The target was a RusA family crossover junction endodeoxyribonuclease from Leptospira interrogans. Its site comprised a strand, neighbouring helices and several loops, and the binder was an 80-residue minibinder.

Target sequence: MTVELKTKIKPVSVNRRYGLSKNKKKLILSNDYRSVKEGLQYDFRSQCLYGPVILNECSVEIHTPYERLDIDAIAKILLDAMNGIVYKDDRQVYRLVMERKIRDDIRIVVTEREIGDGFLR

Starting binder sequence: GPDSYILDDENVDQEEYASLIEFALDMAIDAIESRPNGEKVRKEFTFIGKNITLTIDVEATKDEDGDITFIIEVTITPNQ

Co-folded model of the target and the binder:
Amino acid sequence: MTVELKTKIKPVSVNRRYGLSKNKKKLILSNDYRSVKEGLQYDFRSQCLYGPVILNECSVEIHTPYERLDIDAIAKILLDAMNGIVYKDDRQVYRLVMERKIRDDIRIVVTEREIGDGFLR
Amino acid sequence: GPDSYILDDENVDQEEYASLIEFALDMAIDAIESRPNGEKVRKEFTFIGKNITLTIDVEATKDEDGDITFIIEVTITPNQ
């Protein structure tokens, strides 16, 4: 199963001051983060109408026109915004590819893992 | 040695999982940002929970134009 999404909504940077060093800390989400996530969810739902279609582990590929310093913030919010729309839980994502591309939107491709396919070939 | 972290896998919500990926990406960005074009870095992070161990492997590659590609692989392993 493969799902392709596109969005012109520019993700905002999340608060990067949380720490996951040796002591876990809770992520503190900004109001801007929540507002952008809701916009992304609305946009993605219009492109994936029938609820979660990715049921197994999946690989996510993201092509972004934005500067490399935003890639981590872009990855987090895009994965979060697909929860309950493309897949049930972003814990289904076993592989993520992030690339900067010359384009006018963000392109996301979600590909469901095919179990056992490699053994037959 | 490789850095190991504690994971509270009984209460991890969806946003906390993506935050682990964001953390790994942030560390990889810091490592690759000052490297010459054409170079790559690899980072491995291990999060040890009560029931599972989560490993995040990040490869960042800087091309000749200075553009960076990140490949992240997440492995979830049950603890014995």
């Amino acid at each position: 199963m493969t799902v392709e999404l596109k969005t012109k909504i520019k993700p905002v940077s999340v608060n990067r001051r949380y720490g996951l060093s040796k002591n876990k800390k809770k992520l503190i989400l900004s109001n801007d983060y929540r507002s952008v996530k809701e916009g992304l969810q609305y946009d993605f739902r219009s492109q994936c109408l029938y609820g979660p279609v990715i049921l197994n582990e999946c690989s996510v590929e993201i092509h972004t026109p934005y500067e490399r310093l935003d890639i981590d913030a872009i990855a987090k919010i895009l994965l979060d915004a697909m929860n309950g729309i493309v897949y049930k839980d972003d814990r289904q994502v076993y592989r993520l590819v992030m690339e900067r591309k010359i384009r006018d939107d963000i392109r996301i491709v979600v590909t469901e893992r095919e179990i056992g396919d490699g053994f037959l070939r | 040695g490789p850095d190991s972290y504690i994971l509270d896998d009984e209460n991890v919500d969806q946003e906390e999982y993506a935050s682990l990926i964001e953390f790994a990406l942030d560390m990889a960005i810091d490592a690759i940002e000052s490297r010459p074009n054409g170079e790559k870095v690899r980072k491995e992070f291990t999060f040890i929970g009560k029931n599972i161990t989560l490993t995040i492997d990040v490869e960042a590659t800087k091309d000749e134009d200075g553009d960076i590609t990140f490949i992240i692989e997440v492995t979830i392993t049950p603890n014995q």

In the starting complex, binder strand 4 paired with target Y94, L96 and M98 through backbone hydrogen bonds, while binder helix 1 lay across target D72, K76, D90 and R91. All structures and effects on binding below are a prediction model's estimates, presumably reasonable but never measured. Each variant was made from and compared with the template, the best design up to that point.

## Variant 1: Y17K

Binder Y17, in helix 1, rested against target D90 and R91 and hydrogen-bonded to the target V93 backbone. The model predicted that Y17K left binding about as strong, and the template was kept. The binder adopted a different pose in which K17 had no stable contact, so the tie said little about tyrosine's original role.

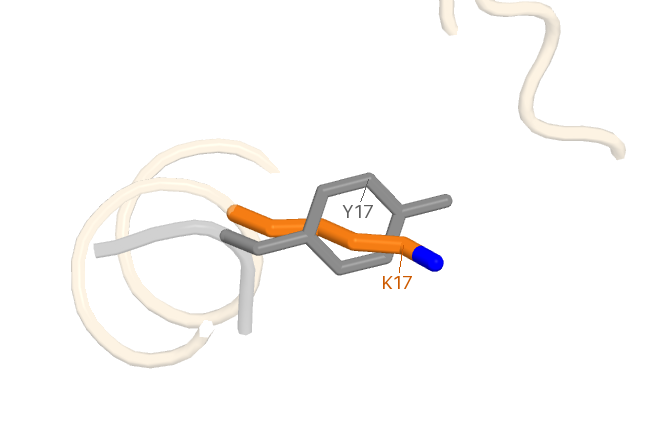
Y17K, with the old binder overlaid on the new pose (old side chain gray, new orange); target residues, blue in other close-ups, are too distant to draw. Dashes in these pictures mark polar contacts in a single prediction; only those that persist from model to model count as bonds in the text.

## Variant 2: Q14D

Binder Q14, in a loop, hydrogen-bonded to the backbone of target K88. The Q14D variant was judged likely to bind about as well as the template and was not retained. D14 only grazed target R91, and binder S19 stopped packing against target Y18, suggesting that neither lost contact was essential.

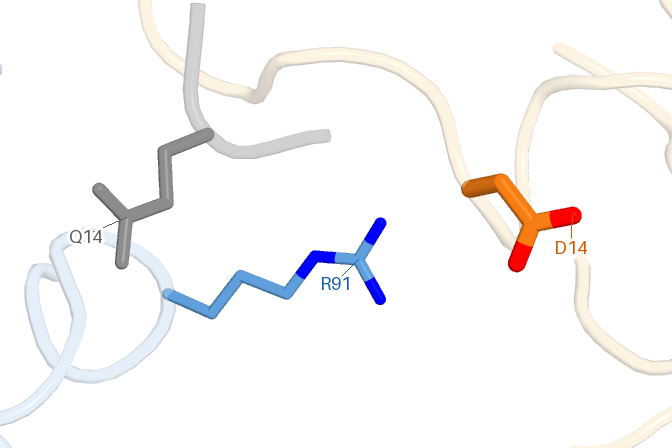
Q14D near target R91, with the old binder overlaid on the new pose.

## Variant 3: I29H and V74F

Binder I29, in helix 1, touched target D72, while V74, in strand 4, packed and paired with target Y94. The predicted interaction lost strength against the template. H29 made only marginal contact, although F74 kept the pairing and added target V93 and R95. Poorer packing at position 29 may have outweighed these additions, but neither mutation was tested alone.

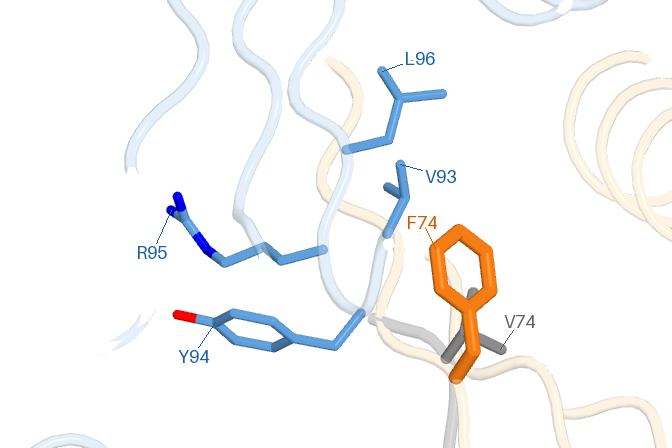
V74F beside target V93, Y94, R95 and L96.

## Variant 4: F70M and I71T

In strand 4, binder F70 packed against target I71 and M98, and binder I71 against target V97. Together, F70M and I71T made predicted binding weaker. M70 kept its packing and backbone bond with target M98 but lost target I71, and T71 scarcely reached the target strand. Backbone pairing probably needed support from hydrophobic side chains.

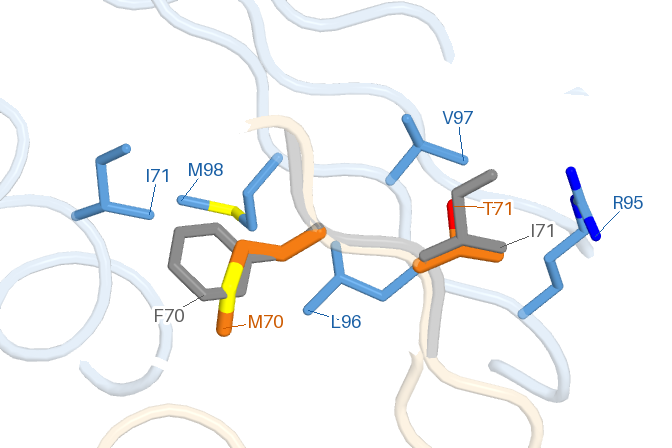
F70M and I71T with target I71 and R95 through M98.

## Variant 5: I68Q and I72S

In strand 4, binder I68 contacted target R68, and I72 packed and paired with target L96. The two mutations were predicted to be strongly affinity-reducing. The model could not place the binder reliably, possibly because polar replacements stripped nonpolar surface from the pairing strand.

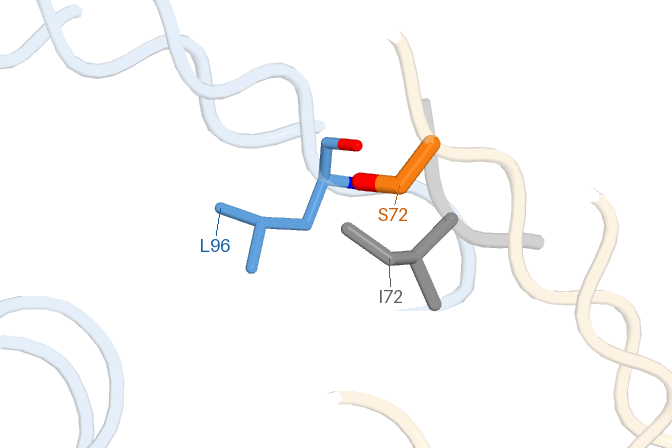
I72S near target L96, with the variant overlaid on the earlier pose.

## Variant 6: V12L and F70S

Binder loop residue V12 made a backbone hydrogen bond to target R91, and F70 lay against target I71 and M98. According to the model, V12L with F70S greatly weakened the interface. No trustworthy pose emerged. Losing the aromatic ring seemed a likelier cause than the conservative loop change, though the two were not separated.

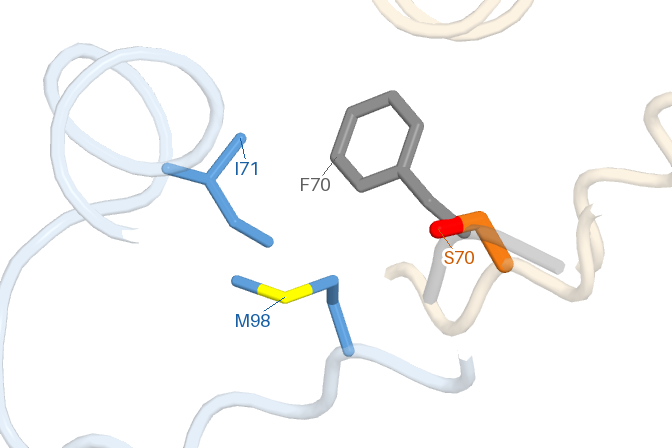
F70S with target I71 and M98.

## Variant 7: S19F and E22D

In helix 1, binder S19 hydrogen-bonded to target Y18 and K76, while E22 touched target K76 and the like-charged D72. The variant was expected to bind less avidly than the template. In an altered pose, F19 met target R17 and D22 formed a salt bridge with target R16. The bulky ring may have fitted the original position poorly, and aspartate preserved the negative charge.

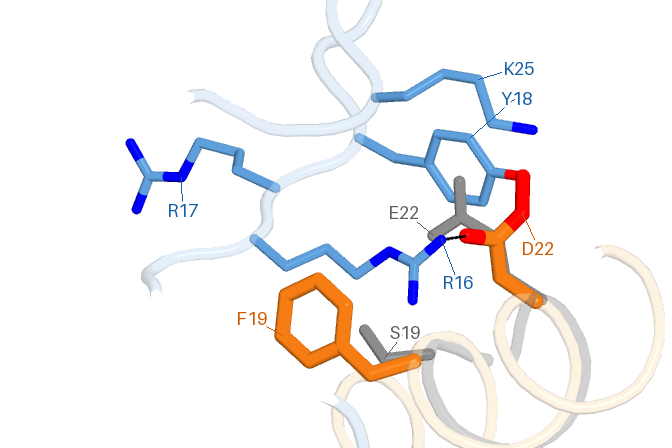
S19F and E22D with target R16, R17, Y18 and K25, the old binder overlaid on the new pose.

## Variant 8: E22A

Binder E22, which lay against target D72 and K76, was next mutated alone. The modelled interaction gained strength, and E22A became the template. A22 still touched target D72, and binder L25 gained contact with target I71, although binder Y17 and S19 each gave up an interaction. A small, neutral side chain probably relieved repulsion between the carboxylates and let the helix settle.

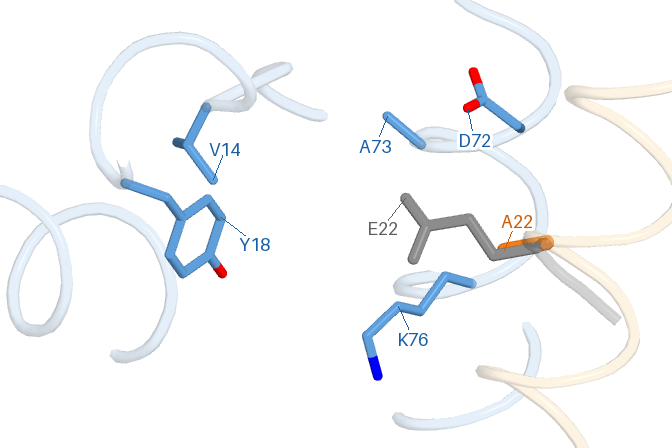
E22A among target V14, Y18, D72, A73 and K76.

## Variant 9: I68V and I72R

Binder I68 and I72 rested on target R68 and L96, respectively. I68V with I72R made predicted binding little different, and the template stood. The pose changed, however, and neither new residue held a consistent contact. The contacts did not explain the tie, nor show that arginine suited the original pose.

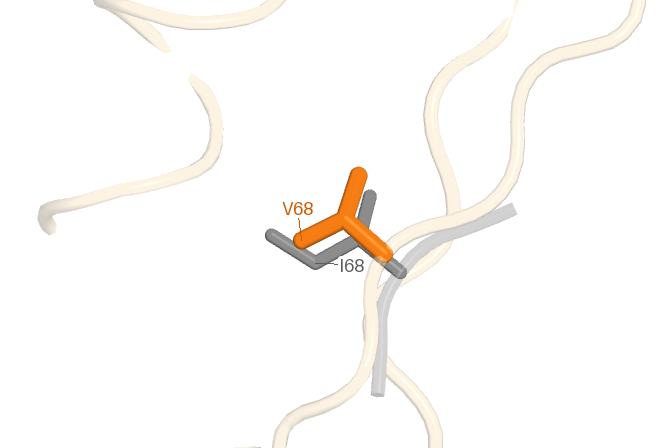
I68V, with the old binder overlaid on the new pose and no target residue close enough to draw.

## Variant 10: I29L and V74I

In the template, binder I29 touched target L69, I71 and D72, and V74 paired with target Y94. The combination was computed to be affinity-enhancing and was carried forward. L29 packed against target R68 and L69, while I74 kept the pairing and added target V93. Target R68 also gained a salt bridge with binder E33 and a backbone hydrogen bond from binder G66, and binder L25 reached target M98. These aliphatic residues apparently fitted better than the histidine and phenylalanine pair, though their separate contributions were unknown.

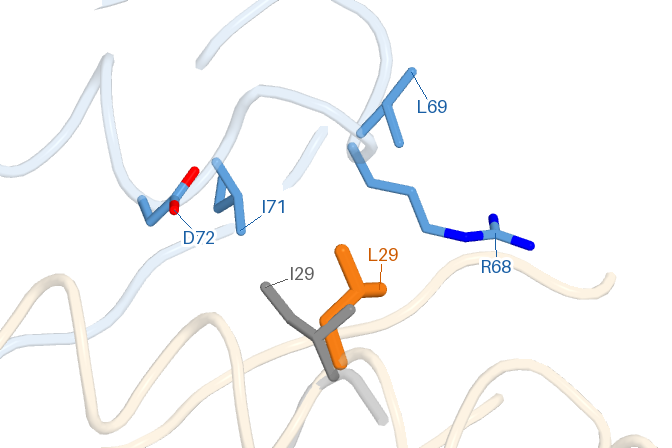
I29L with target R68, L69, I71 and D72.

## Variant 11: I21K and I72S

Binder I21, in helix 1, contacted target L79, and I72 lay on target L96. The model indicated a much weaker interface with I21K and I72S. The binder moved, leaving both new residues without lasting contacts. Placing charged or polar groups opposite two leucines plausibly undermined the helix and strand together.

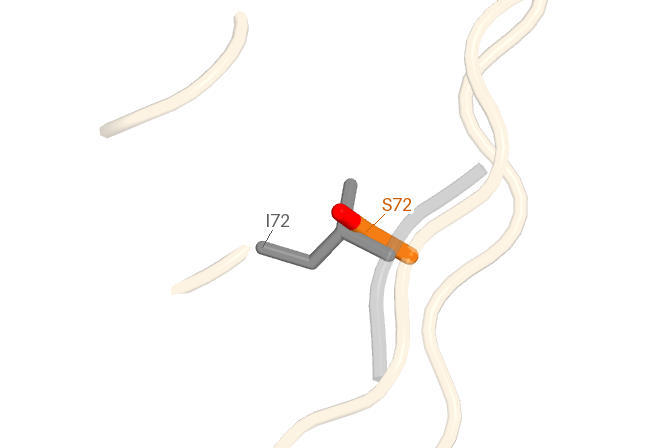
I72S, with the old binder overlaid on the new pose and no target residue in range.

## Variant 12: L7E and F70I

Binder L7, in strand 1, only brushed target K22, whereas F70 packed against target I71 and M98. The variant was predicted to bind far less avidly than the template. Neither replacement engaged the target steadily in the resulting pose. Every variant lacking F70 had fared worse, suggesting a need for the ring, although each carried a second mutation.

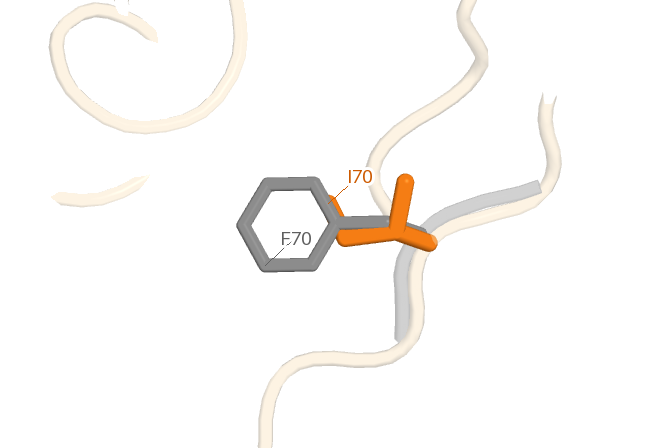
F70I, with the old binder overlaid on the new pose and no target residue nearby.

## Variant 13: A22K and I74A

Binder A22 touched target D72, and I74 covered target V93 and Y94. The computed interaction lost much of its strength against the template. The pose shifted and both positions lost their contacts, so lysine formed no stable salt bridge with target D72. Crowding at position 22, reduced packing at 74, or both may have been responsible.

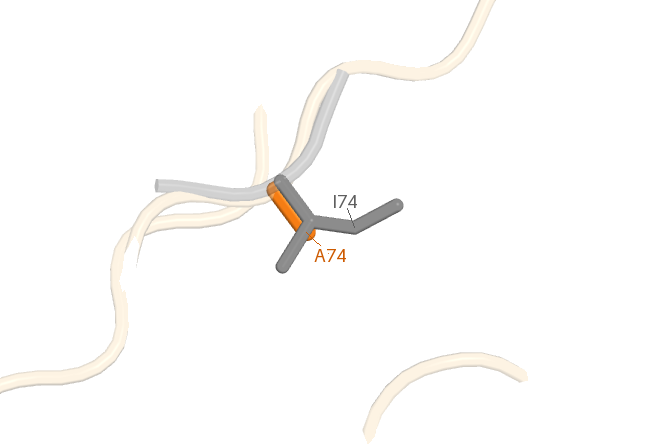
I74A, with the old binder overlaid on the new pose and the target too distant to draw.

## Variant 14: Y5Q and Y17H

Binder Y5, in strand 1, had no persistent contact in this template, while Y17 leaned on target R91. Y5Q with Y17H made predicted binding much weaker. The binder sat differently, with neither new residue reliably touching the target. Given the earlier tie for Y17K, the contacts did not account for so large a loss.

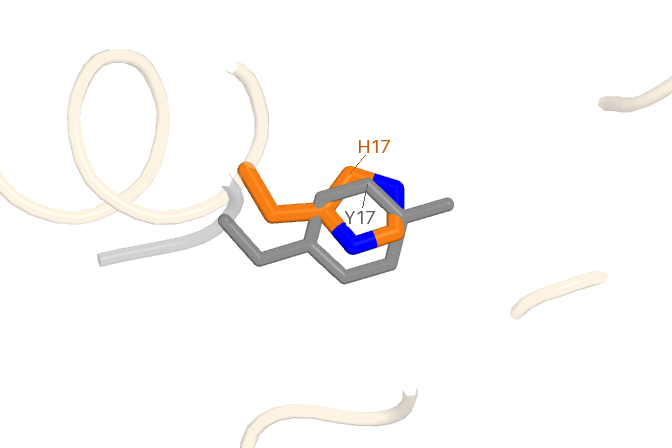
Y17H, with the old binder overlaid on the new pose and no target residue within reach.

## Variant 15: S19T and I76K

Binder S19 hydrogen-bonded to target K76, while binder I76, in strand 4, had no regular target partner. The pair was predicted to be affinity-enhancing and entered the template. T19 kept the hydrogen bond, and the new lysine remained unengaged. Binder Y5 regained target L20 and the binder Y17 backbone bonded to target D90, although binder E16 approached that like charge. Threonine may have adjusted the helix's seating, but an indirect effect of I76K could not be excluded.

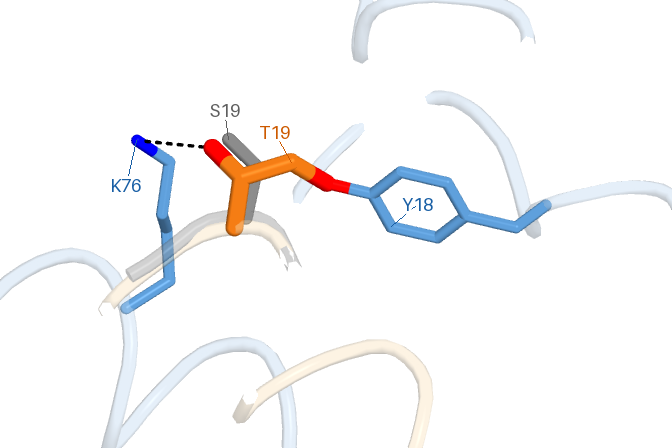
S19T with target Y18 and K76.

## Variant 16: Y5I and I21D

Binder Y5 packed against target L20, and I21 against target L79. In the model, Y5I with I21D severely weakened the interface. Both contacts disappeared in a changed pose. As in the I21K variant, a charge facing leucine was a plausible cause, though the loss of Y5 may have contributed.

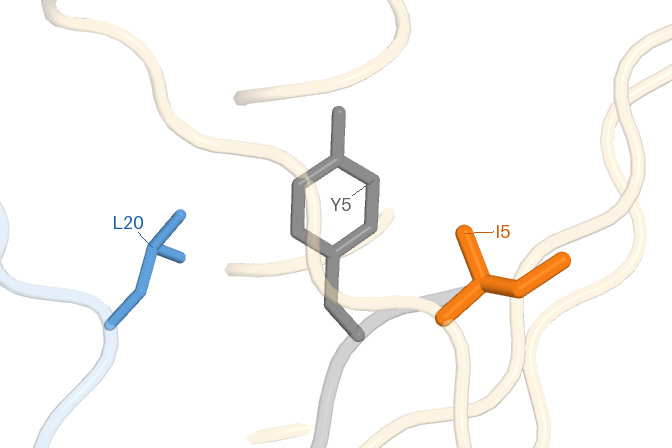
Y5I near target L20.

## The final design

Variant 15 was the best overall, carrying S19T, E22A, I29L, V74I and I76K. It was predicted to bind far better than the starting design, with a confidently modelled interface.

Final binder sequence: GPDSYILDDENVDQEEYATLIAFALDMALDAIESRPNGEKVRKEFTFIGKNITLTIDVEATKDEDGDITFIIEITKTPNQ

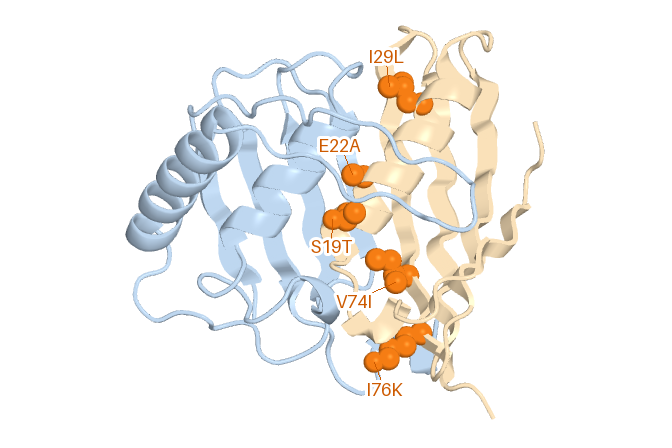
The final complex, with the target pale blue, the binder pale orange and side chains that differ from the start as orange spheres.

The predictions favored a binder strand paired with target M98, L96 and Y94 through positions 70, 72 and 74, with phenylalanine at 70 and isoleucine at the other two. On binder helix 1, they favored aliphatic residues at 21, 25 and 29, facing target L79, I71 and L69, respectively. They also favored a small, neutral residue at 22 beside target D72, the only gain traced to a single mutation. Around this core, the best design placed a small hydroxyl side chain at 19 against target K76, tyrosines at 5 and 17 against target L20 and R91, and glutamates at 33 and 73 against target R68 and R95.

The changes to avoid, inferred mostly from paired mutations, were charge at binder position 21 or 22, replacement of F70, serine at 72, alanine or phenylalanine at 74, and histidine at 29.